Q: The target is programmed cell death protein 6 from Eucestoda.

Target sequence: MAGSTDHLWQIFRRIDKDGNGRLSDTEIQQALSNGTWAPFSILTVKEMIDLFSKSRSDYLNFQEFTSLWNFVQNWQNFFSACDTDNSGYIDFNELKKALTSSGYRLSDSILHFMMFKFDRQKNNVIYFDDFIRLCVMLQKLTREFRTLDTDLDGWITVGYEAFLYHMFLCFS

Starting binder: QIIEGGDSKEYQKYKKDPEKIFERGKKILFDRAKNPSTRLRINFEYFIVLHLALKELVYKYFLN

This is the structural model for those sequences.
């Protein structure tokens, strides 16, 4: 049962071993592994922390943890709608469906390219862990692109240094 | 000078061949390094391509 704030607070308090009001990457990994999803790699967890941490730290407070949890739940819903046999992975057509349903308008060429880069096993599918990494990347890139696309025409014109600066903001 | 990227005609040549899309992105980044005063005019799809190409180049040459 995707919890109310009270349910997430109970998870947070249980995992926050130091009682300091924030969770580390390993504590977040543990919290996500408590029966809701297949285990996430620590690298994926760190990328999600980078997306949601307002203080740019390696920790999340409760509000940030709640945002991360809802992000994962939301993408699980799109992923599960495509992965009808509950295999834990999706192919190209299912990836396209999931991203299109969430509002992305990406060409087949770019979707094939992204699948090529995120298919770590090279078996023409991506697993939920890799799908989350792809979604984290897309959200970071959307944020930075919107900052640069001030006239909202879908195109940016940038110098090399500004381009690199915004790209590095999206690195984990 | 302005280098434009993200025209769908360029990517139509390479649909379903992601390795060529990736190599094109790396070539763009290399050409920009030779003349950093040149500006890029790109759409969101090309922003994705260049991000992944840059990340790969950084990992290959900086962290290895």
């Amino acid at each position: 049962m995707a919890g109310s704030t009270d349910h997430l607070w109970q998870i947070f308090r249980r995992i926050d071993k130091d009682g300091n009001g924030r969770l580390s990457d390993t504590e977040i990994q543990q919290a996500l592994s408590n029966g809701t999803w297949a285990p996430f790699s620590i690298l994926t967890v760190k990328e999600m922390i980078d997306l949601f941490s307002k203080s740019r730290s390696d920790y999340l407070n409760f509000q940030e943890f709640t945002s991360l949890w809802n992000f994962v739940q939301n993408w699980q819903n799109f992923f599960s709608a495509c992965d009808t046999d509950n295999s834990g992975y999706i192919d190209f057509n299912e990836l396209k469906k999931a991203l299109t349903s969430s509002g992305y308008r990406l060409s087949d060429s770019i979707l094939h390219f992204m699948m090529f880069k995120f298919d770590r096993q090279k078996n023409n599918v991506i697993y939920f862990d890799d799908f989350i990494r792809l979604c984290v990347m897309l959200q970071k890139l959307t944020r930075e692109f919107r900052t640069l696309d001030t006239d909202l025409d879908g195109w940016i014109t940038v110098g090399y240094e500004a381009f690199l600066y915004h790209m590095f903001l999206c690195f984990s | 000078q302005i280098i434009e990227g993200g025209d769908s005609k360029e990517y139509q040549k390479y649909k379903k061949d992601p390795e060529k899309i990736f190599e094109r992105g790396k070539k763009i980044l290399f050409d920009r390094a030779k003349n950093p005063s040149t500006r890029l005019r790109i759409n969101f799809e090309y922003f994705i391509v260049l991000h992944l190409a840059l990340k790969e180049l950084v990992y290959k040459y900086f962290l290895n």

A: All structures and binding outcomes here are computed, not measured.

Q: Binder E19 touches target F116, F47 the pocket around target L141 and F145, and L52 target F113, K117, F118 and M137. I'm curious whether E19R/F47Y/L52A holds the target more firmly.

A: No, about as firmly in the prediction, so the start remains the current lead. R19 and Y47 keep similar neighbours, while A52 retains only F113. The contacts don't explain why that loss is tolerated.

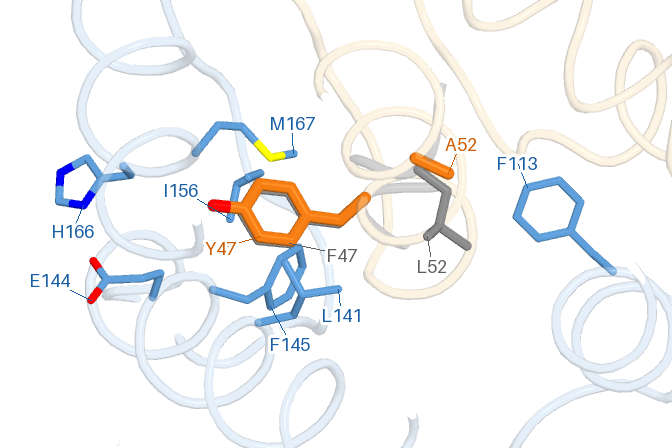
F47Y/L52A near target F113, L141 and F145, with old side chains gray, new ones orange and target residues blue. Each close-up shows one of several predicted models, with close polar atoms joined by dashes; the description keeps to bonds found in a majority of the models.

Q: Binder R41 meets target D153, W155 and T157, F47 fills the pocket, and V49 touches target F113. Is the binder improved by R41K/F47L/V49A?

A: It appears so computationally, and this becomes the current lead. K41 keeps only W155, A49 grazes the target, and L47 contacts target L141, F145 and M167. Binder I3 gains backbone hydrogen bonds to target G103 and R105. Leucine may fit the pocket more comfortably, though no swap is isolated.

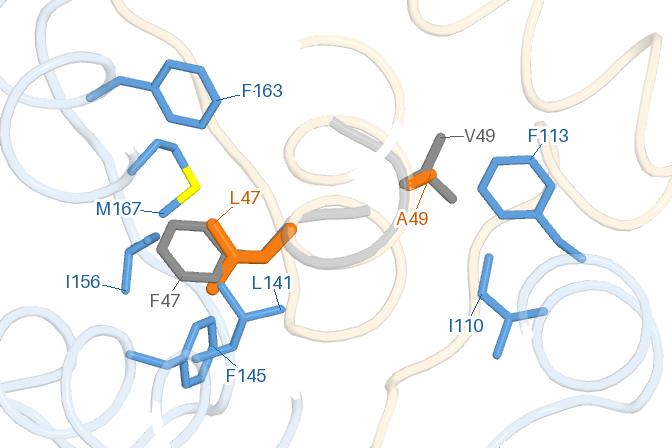
F47L/V49A beside target F113, L141, F145 and M167.

Q: Binder K15 brushes target S109, and A33 touches target Y160. Does K15S/A33L/L47W/A49K, which also replaces the new leucine and alanine, weaken or strengthen the association?

A: It weakens the predicted association. S15 loses contact, L33 adds target F163, K49 meets target I110 and F113, and W47 reaches more of the pocket. Binder I3 loses its backbone bonds, perhaps because the added bulk disturbs the fit.

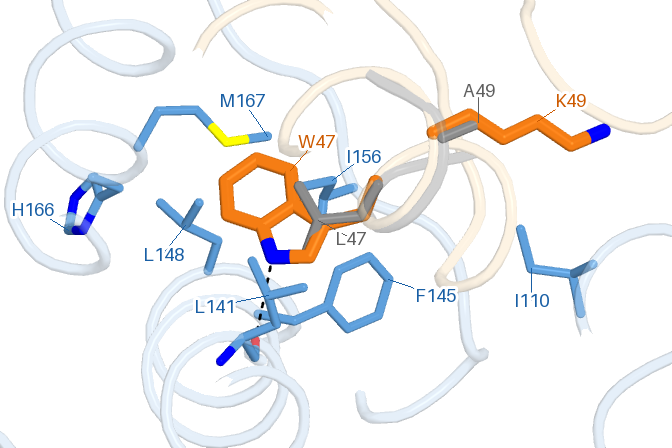
L47W/A49K near target I110, L141, F145 and H166.

Q: Binder Y11 touches target I110 and hydrogen-bonds through its backbone to S109, while F22 rests against target F113. Does Y11F/F22T give a firmer hold?

A: Yes, a firmer one is predicted, and both swaps carry forward. F11 has no stable contact, while T22 hydrogen-bonds to target K117. A polar partner may suit that lysine, but either swap could be responsible.

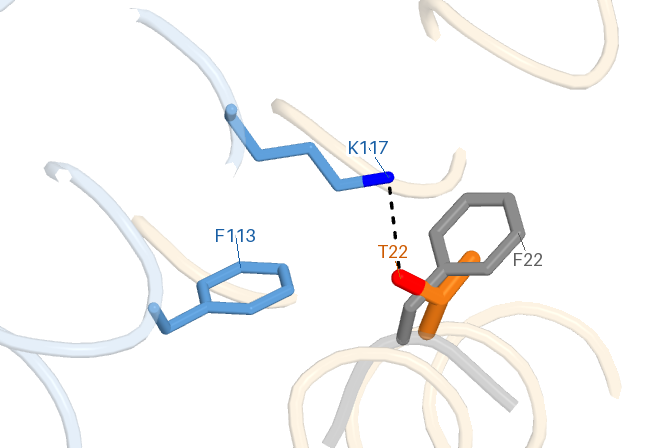
F22T beside target F113 and K117.

Q: Binder T22 has that bond, I48 nestles among target L106, I110, M114 and L138, and A49 skims target I110 and F113. Is T22W/I48M/A49F an improvement?

A: It appears not; modelled binding worsens greatly. W22 trades the bond for contact with F113, M48 adds target L141, and F49 presses against I110 and F113. Two new aromatics may crowd F113.

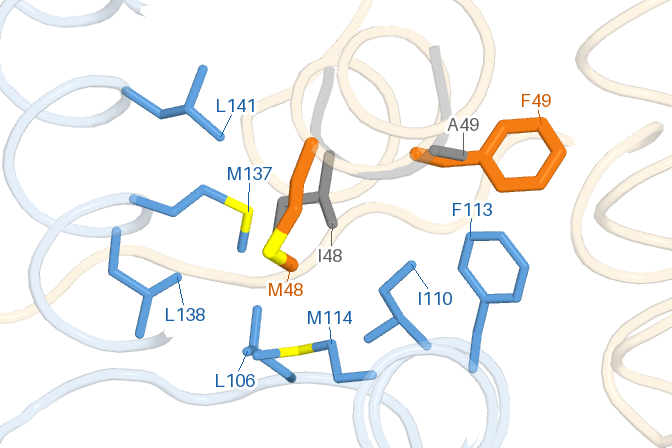
I48M/A49F among target I110, F113, M114 and L141.

Q: Binder I2 and E4 touch target R105, E45 hydrogen-bonds to target S107, and I48 occupies its hydrophobic patch. Does I2M/E4L/E45P/I48M weaken or strengthen binding?

A: It weakens predicted binding. M2 and L4 disengage, P45 touches only target I110, and M48 shifts toward target M137 and L141. Proline cannot reproduce glutamate's hydrogen bonds, which plausibly contributes.

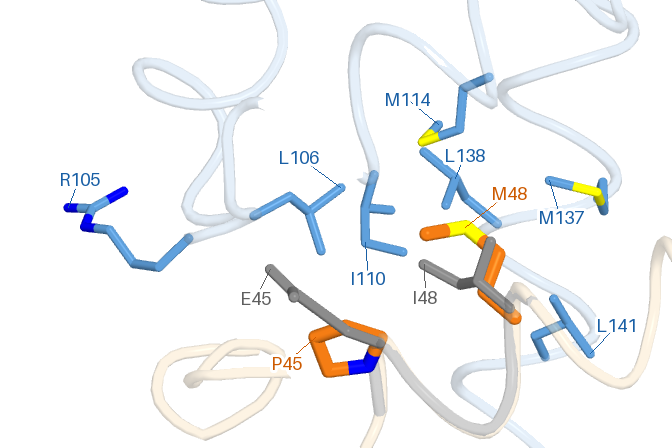
E45P/I48M near target L106, I110 and M114.

Q: Binder L29 contacts target Y160 and F163, I42 pairs with target I156, N43 touches target W155, and E45 bonds to target S107. Would L29W/I42F/N43K/E45T bind more firmly?

A: No, far less firmly, by prediction. W29 and F42 find additional hydrophobic neighbours and K43 keeps W155, but the hydrogen bonds to Y160 and S107 vanish. Threonine may be too short to replace glutamate, and the rings may crowd their sites.

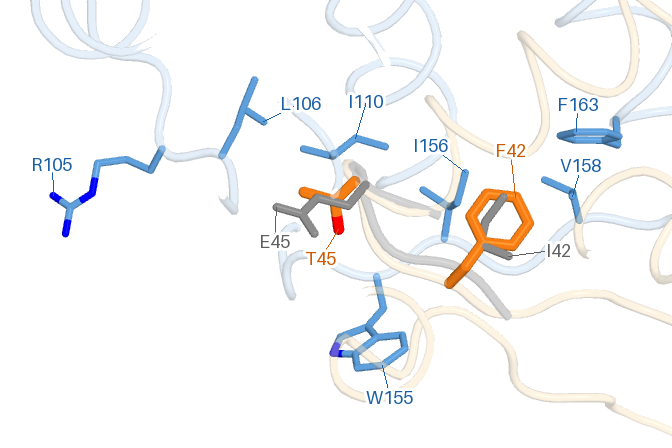
I42F/E45T near target L106, I110, I156 and F163.

Q: Binder N43 lies against target W155, and H51 among target M137, L141, M167, C170 and F171. Does N43S/H51F improve the binder?

A: It appears not; computed binding hardly changes, and the current lead stays. Both residues keep their neighbours, suggesting that ring shape matters more than polarity at 51.

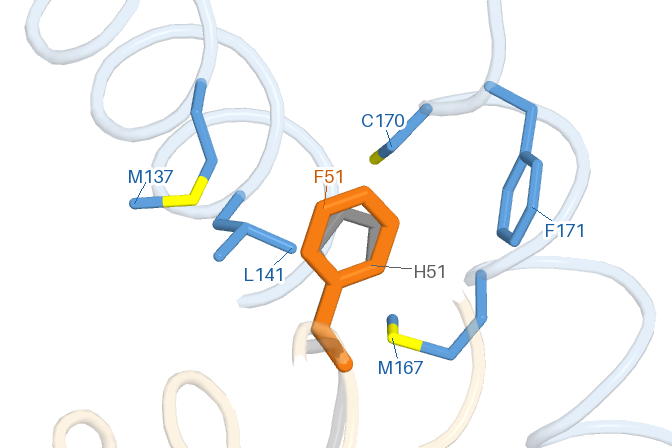
H51F among target M137, L141, M167, C170 and F171.

Q: Binder P18 sits against target F113 and F116, and P36 against target Y160. Does P18L/P36M weaken or strengthen the association?

A: It sharply weakens the modelled association, and the binder shifts position. L18 loses steady contact, M36 only grazes Y160, and binder T22 loses its bond to target K117. One or both rigid prolines may help seat the binder.

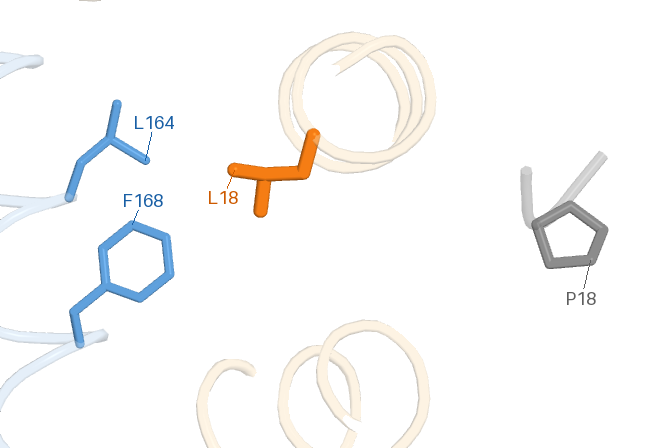
P18L near target L164 and F168, with the old binder laid onto the new pose.

Q: P18F/P36I/N43F/L52Y replaces those same prolines, plus binder N43 beside target W155 and L52 beside target F113, K117 and M137. I'm curious whether it holds more firmly.

A: No, the predicted hold is far weaker. The variant cannot be placed reliably, so its contacts offer no explanation. Losing the prolines is again a possible cause.

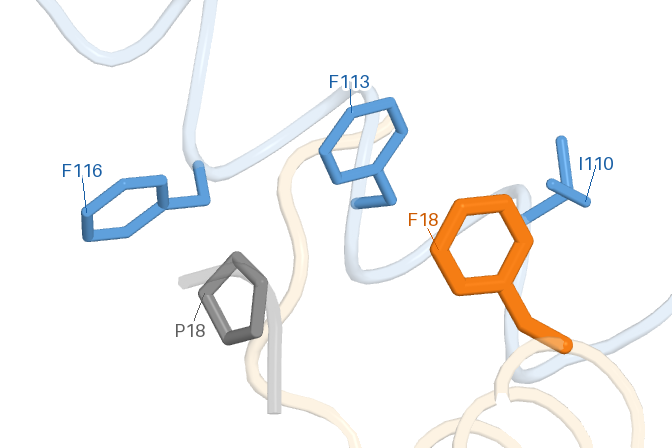
P18F near target I110, F113 and F116, with the variant laid onto the earlier design's pose.

Q: Binder R32 touches target Y160, R39 bonds to target T157's backbone, N43 meets target W155, and H51 adjoins target C170. Is R32A/R39I/N43S/H51Y an improvement?

A: Apparently not; expected binding is about the same, so nothing carries forward. A32 and S43 keep their partners. I39 loses its hydrogen bond, while Y51 gains one to C170's backbone and binder T38 gains one to Y160. These changes may offset each other.

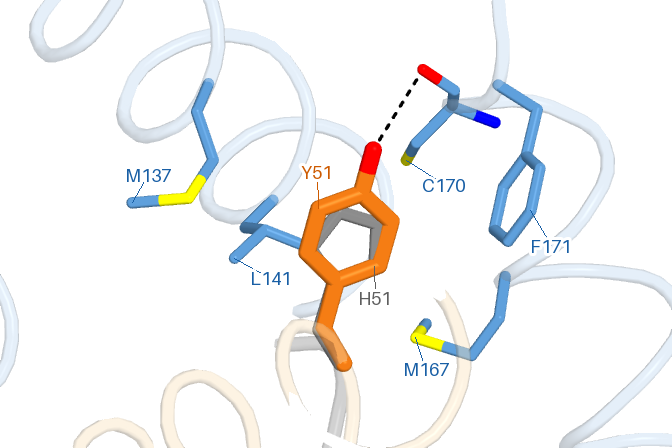
H51Y beside target M167, C170 and F171.

Q: Binder I3 pairs with target G103 and R105, R39 and N43 meet target T157 and W155, and L47 occupies the pocket. Does I3V/R39K/N43S/L47F weaken or strengthen binding?

A: It weakens it in the prediction. V3 detaches, K39 loses the T157 hydrogen bond, and S43 keeps W155. F47 makes broader pocket contact, which seemingly cannot compensate.

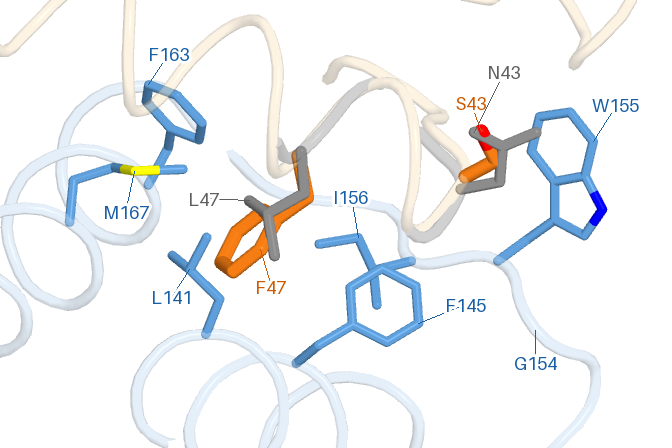
N43S/L47F near target F145, W155 and F163.

Q: Binder H51 and K55 both touch target F171. Does H51W/K55F leave the target more firmly bound?

A: No, less firmly, as modelled. Both keep their neighbours, and W51 adds a hydrogen bond to target M167's backbone. The contacts don't explain the decline; excess bulk or the lost charge might.

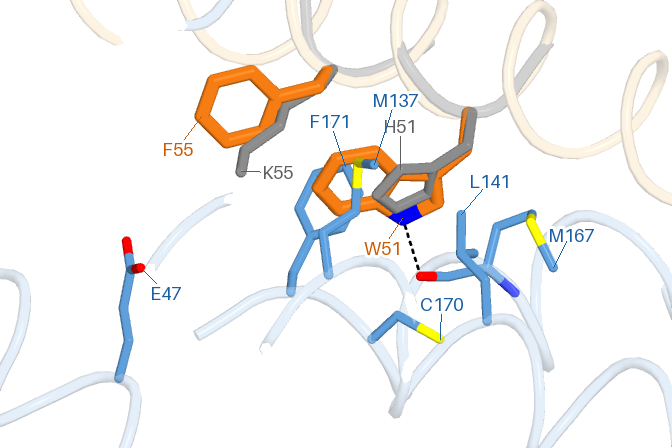
H51W/K55F near target E47, M167 and F171.

Q: Binder I48 contacts target L106, I110, M114 and L138, with A49 just reaching target I110 and F113. Is the binder improved by I48T/A49S?

A: It appears not; predicted binding is much worse. T48 touches only target M114 and L141, and S49 remains marginal. Small polar side chains probably cover this oily surface poorly.

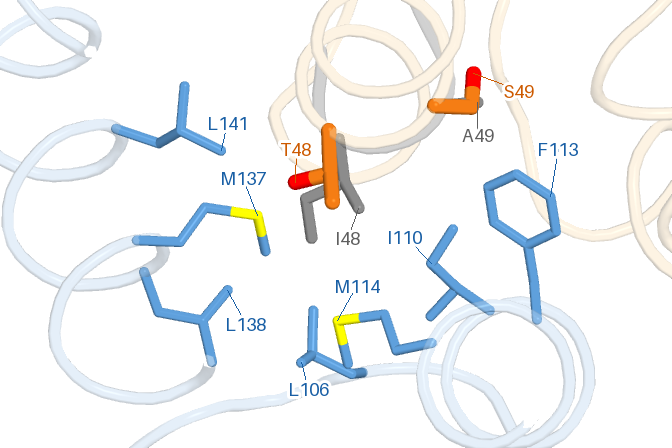
I48T/A49S among target L106, I110, M114 and L138.

Q: Binder T22, R39 and I42 hydrogen-bond to target K117, T157 and I156 respectively, and A49 skims target F113. Does T22N/R39K/I42M/A49V weaken or strengthen the association?

A: It strengthens the computed association and becomes the current lead. N22 keeps the K117 bond and, like the restored V49, rests against F113. K39 touches T157 without bonding, and M42 preserves the backbone pairing. Better coverage of F113 may contribute.

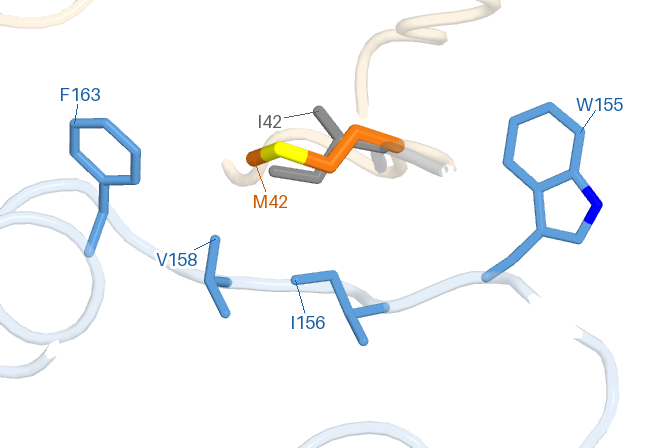
I42M beside target W155, I156, V158 and F163.

Q: Binder M42 touches target I156 and F163, and V49 target F113. Does reverting them with M42I/V49A give a firmer hold?

A: No, a looser one is predicted. I42 keeps the same partners, while A49 scarcely reaches F113. Methionine's flexibility, valine's larger surface or both therefore seem useful here.

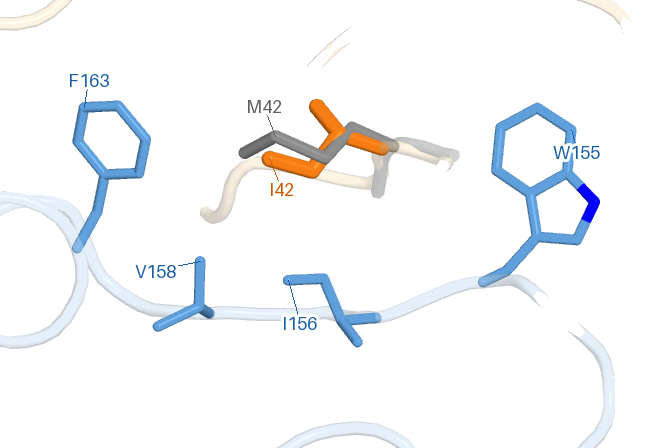
M42I beside target I156 and F163.

Q: Binder P18 meets target F113 and F116, M42 meets target I156, and F44 and L47 share target L141 and F145. Is P18M/M42Y/F44Y/L47M an improvement?

A: It appears not; modelled binding worsens. M18 adds target H112, Y42 adds target V158, and M47 loses target F163. Y44 hydrogen-bonds to target L138 and T142 but loses Y104. Burying its hydroxyl may cost more than those bonds return, though any of the swaps could matter.

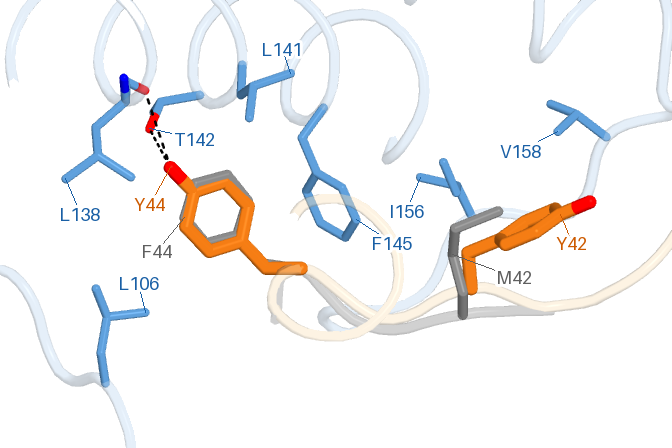
M42Y/F44Y near target L138, T142, I156 and V158.

Q: Which design is best overall?

A: The T22N/R39K/I42M/A49V variant, predicted to bind far better than the start, with a confidently modelled interface. Its net swaps are Y11F/F22N/R39K/R41K/I42M/F47L.

Its sequence: QIIEGGDSKEFQKYKKDPEKINERGKKILFDRAKNPSTKLKMNFEYLIVLHLALKELVYKYFLN

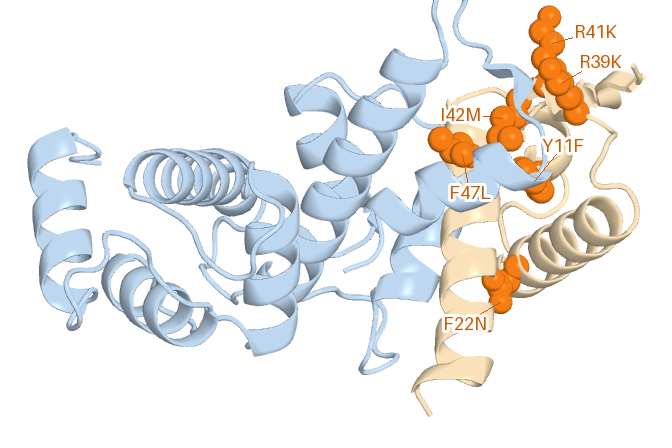
The final complex, with the target pale blue, the binder pale orange and side chains that differ from the start as orange spheres.

Q: What does this target want from a binder?

A: The predictions favor a helix with a closely fitting hydrophobic face: binder F44, L47 and I48, with V49 against target F113 and a single ring at 51. Alongside it, binder L40 and M42 pair their backbones with target V158 and I156. They also favor glutamate at 45 for target S107, a small polar residue at 22 for target K117, and retaining binder P18 and P36. Position 43 appears to tolerate serine.

They disfavor small polar residues at 48 and 49, and variants adding tryptophan at 22, 29, 47 or 51 all fare worse, even where contacts broaden. Because the swaps come in groups, each single-position preference remains an inference.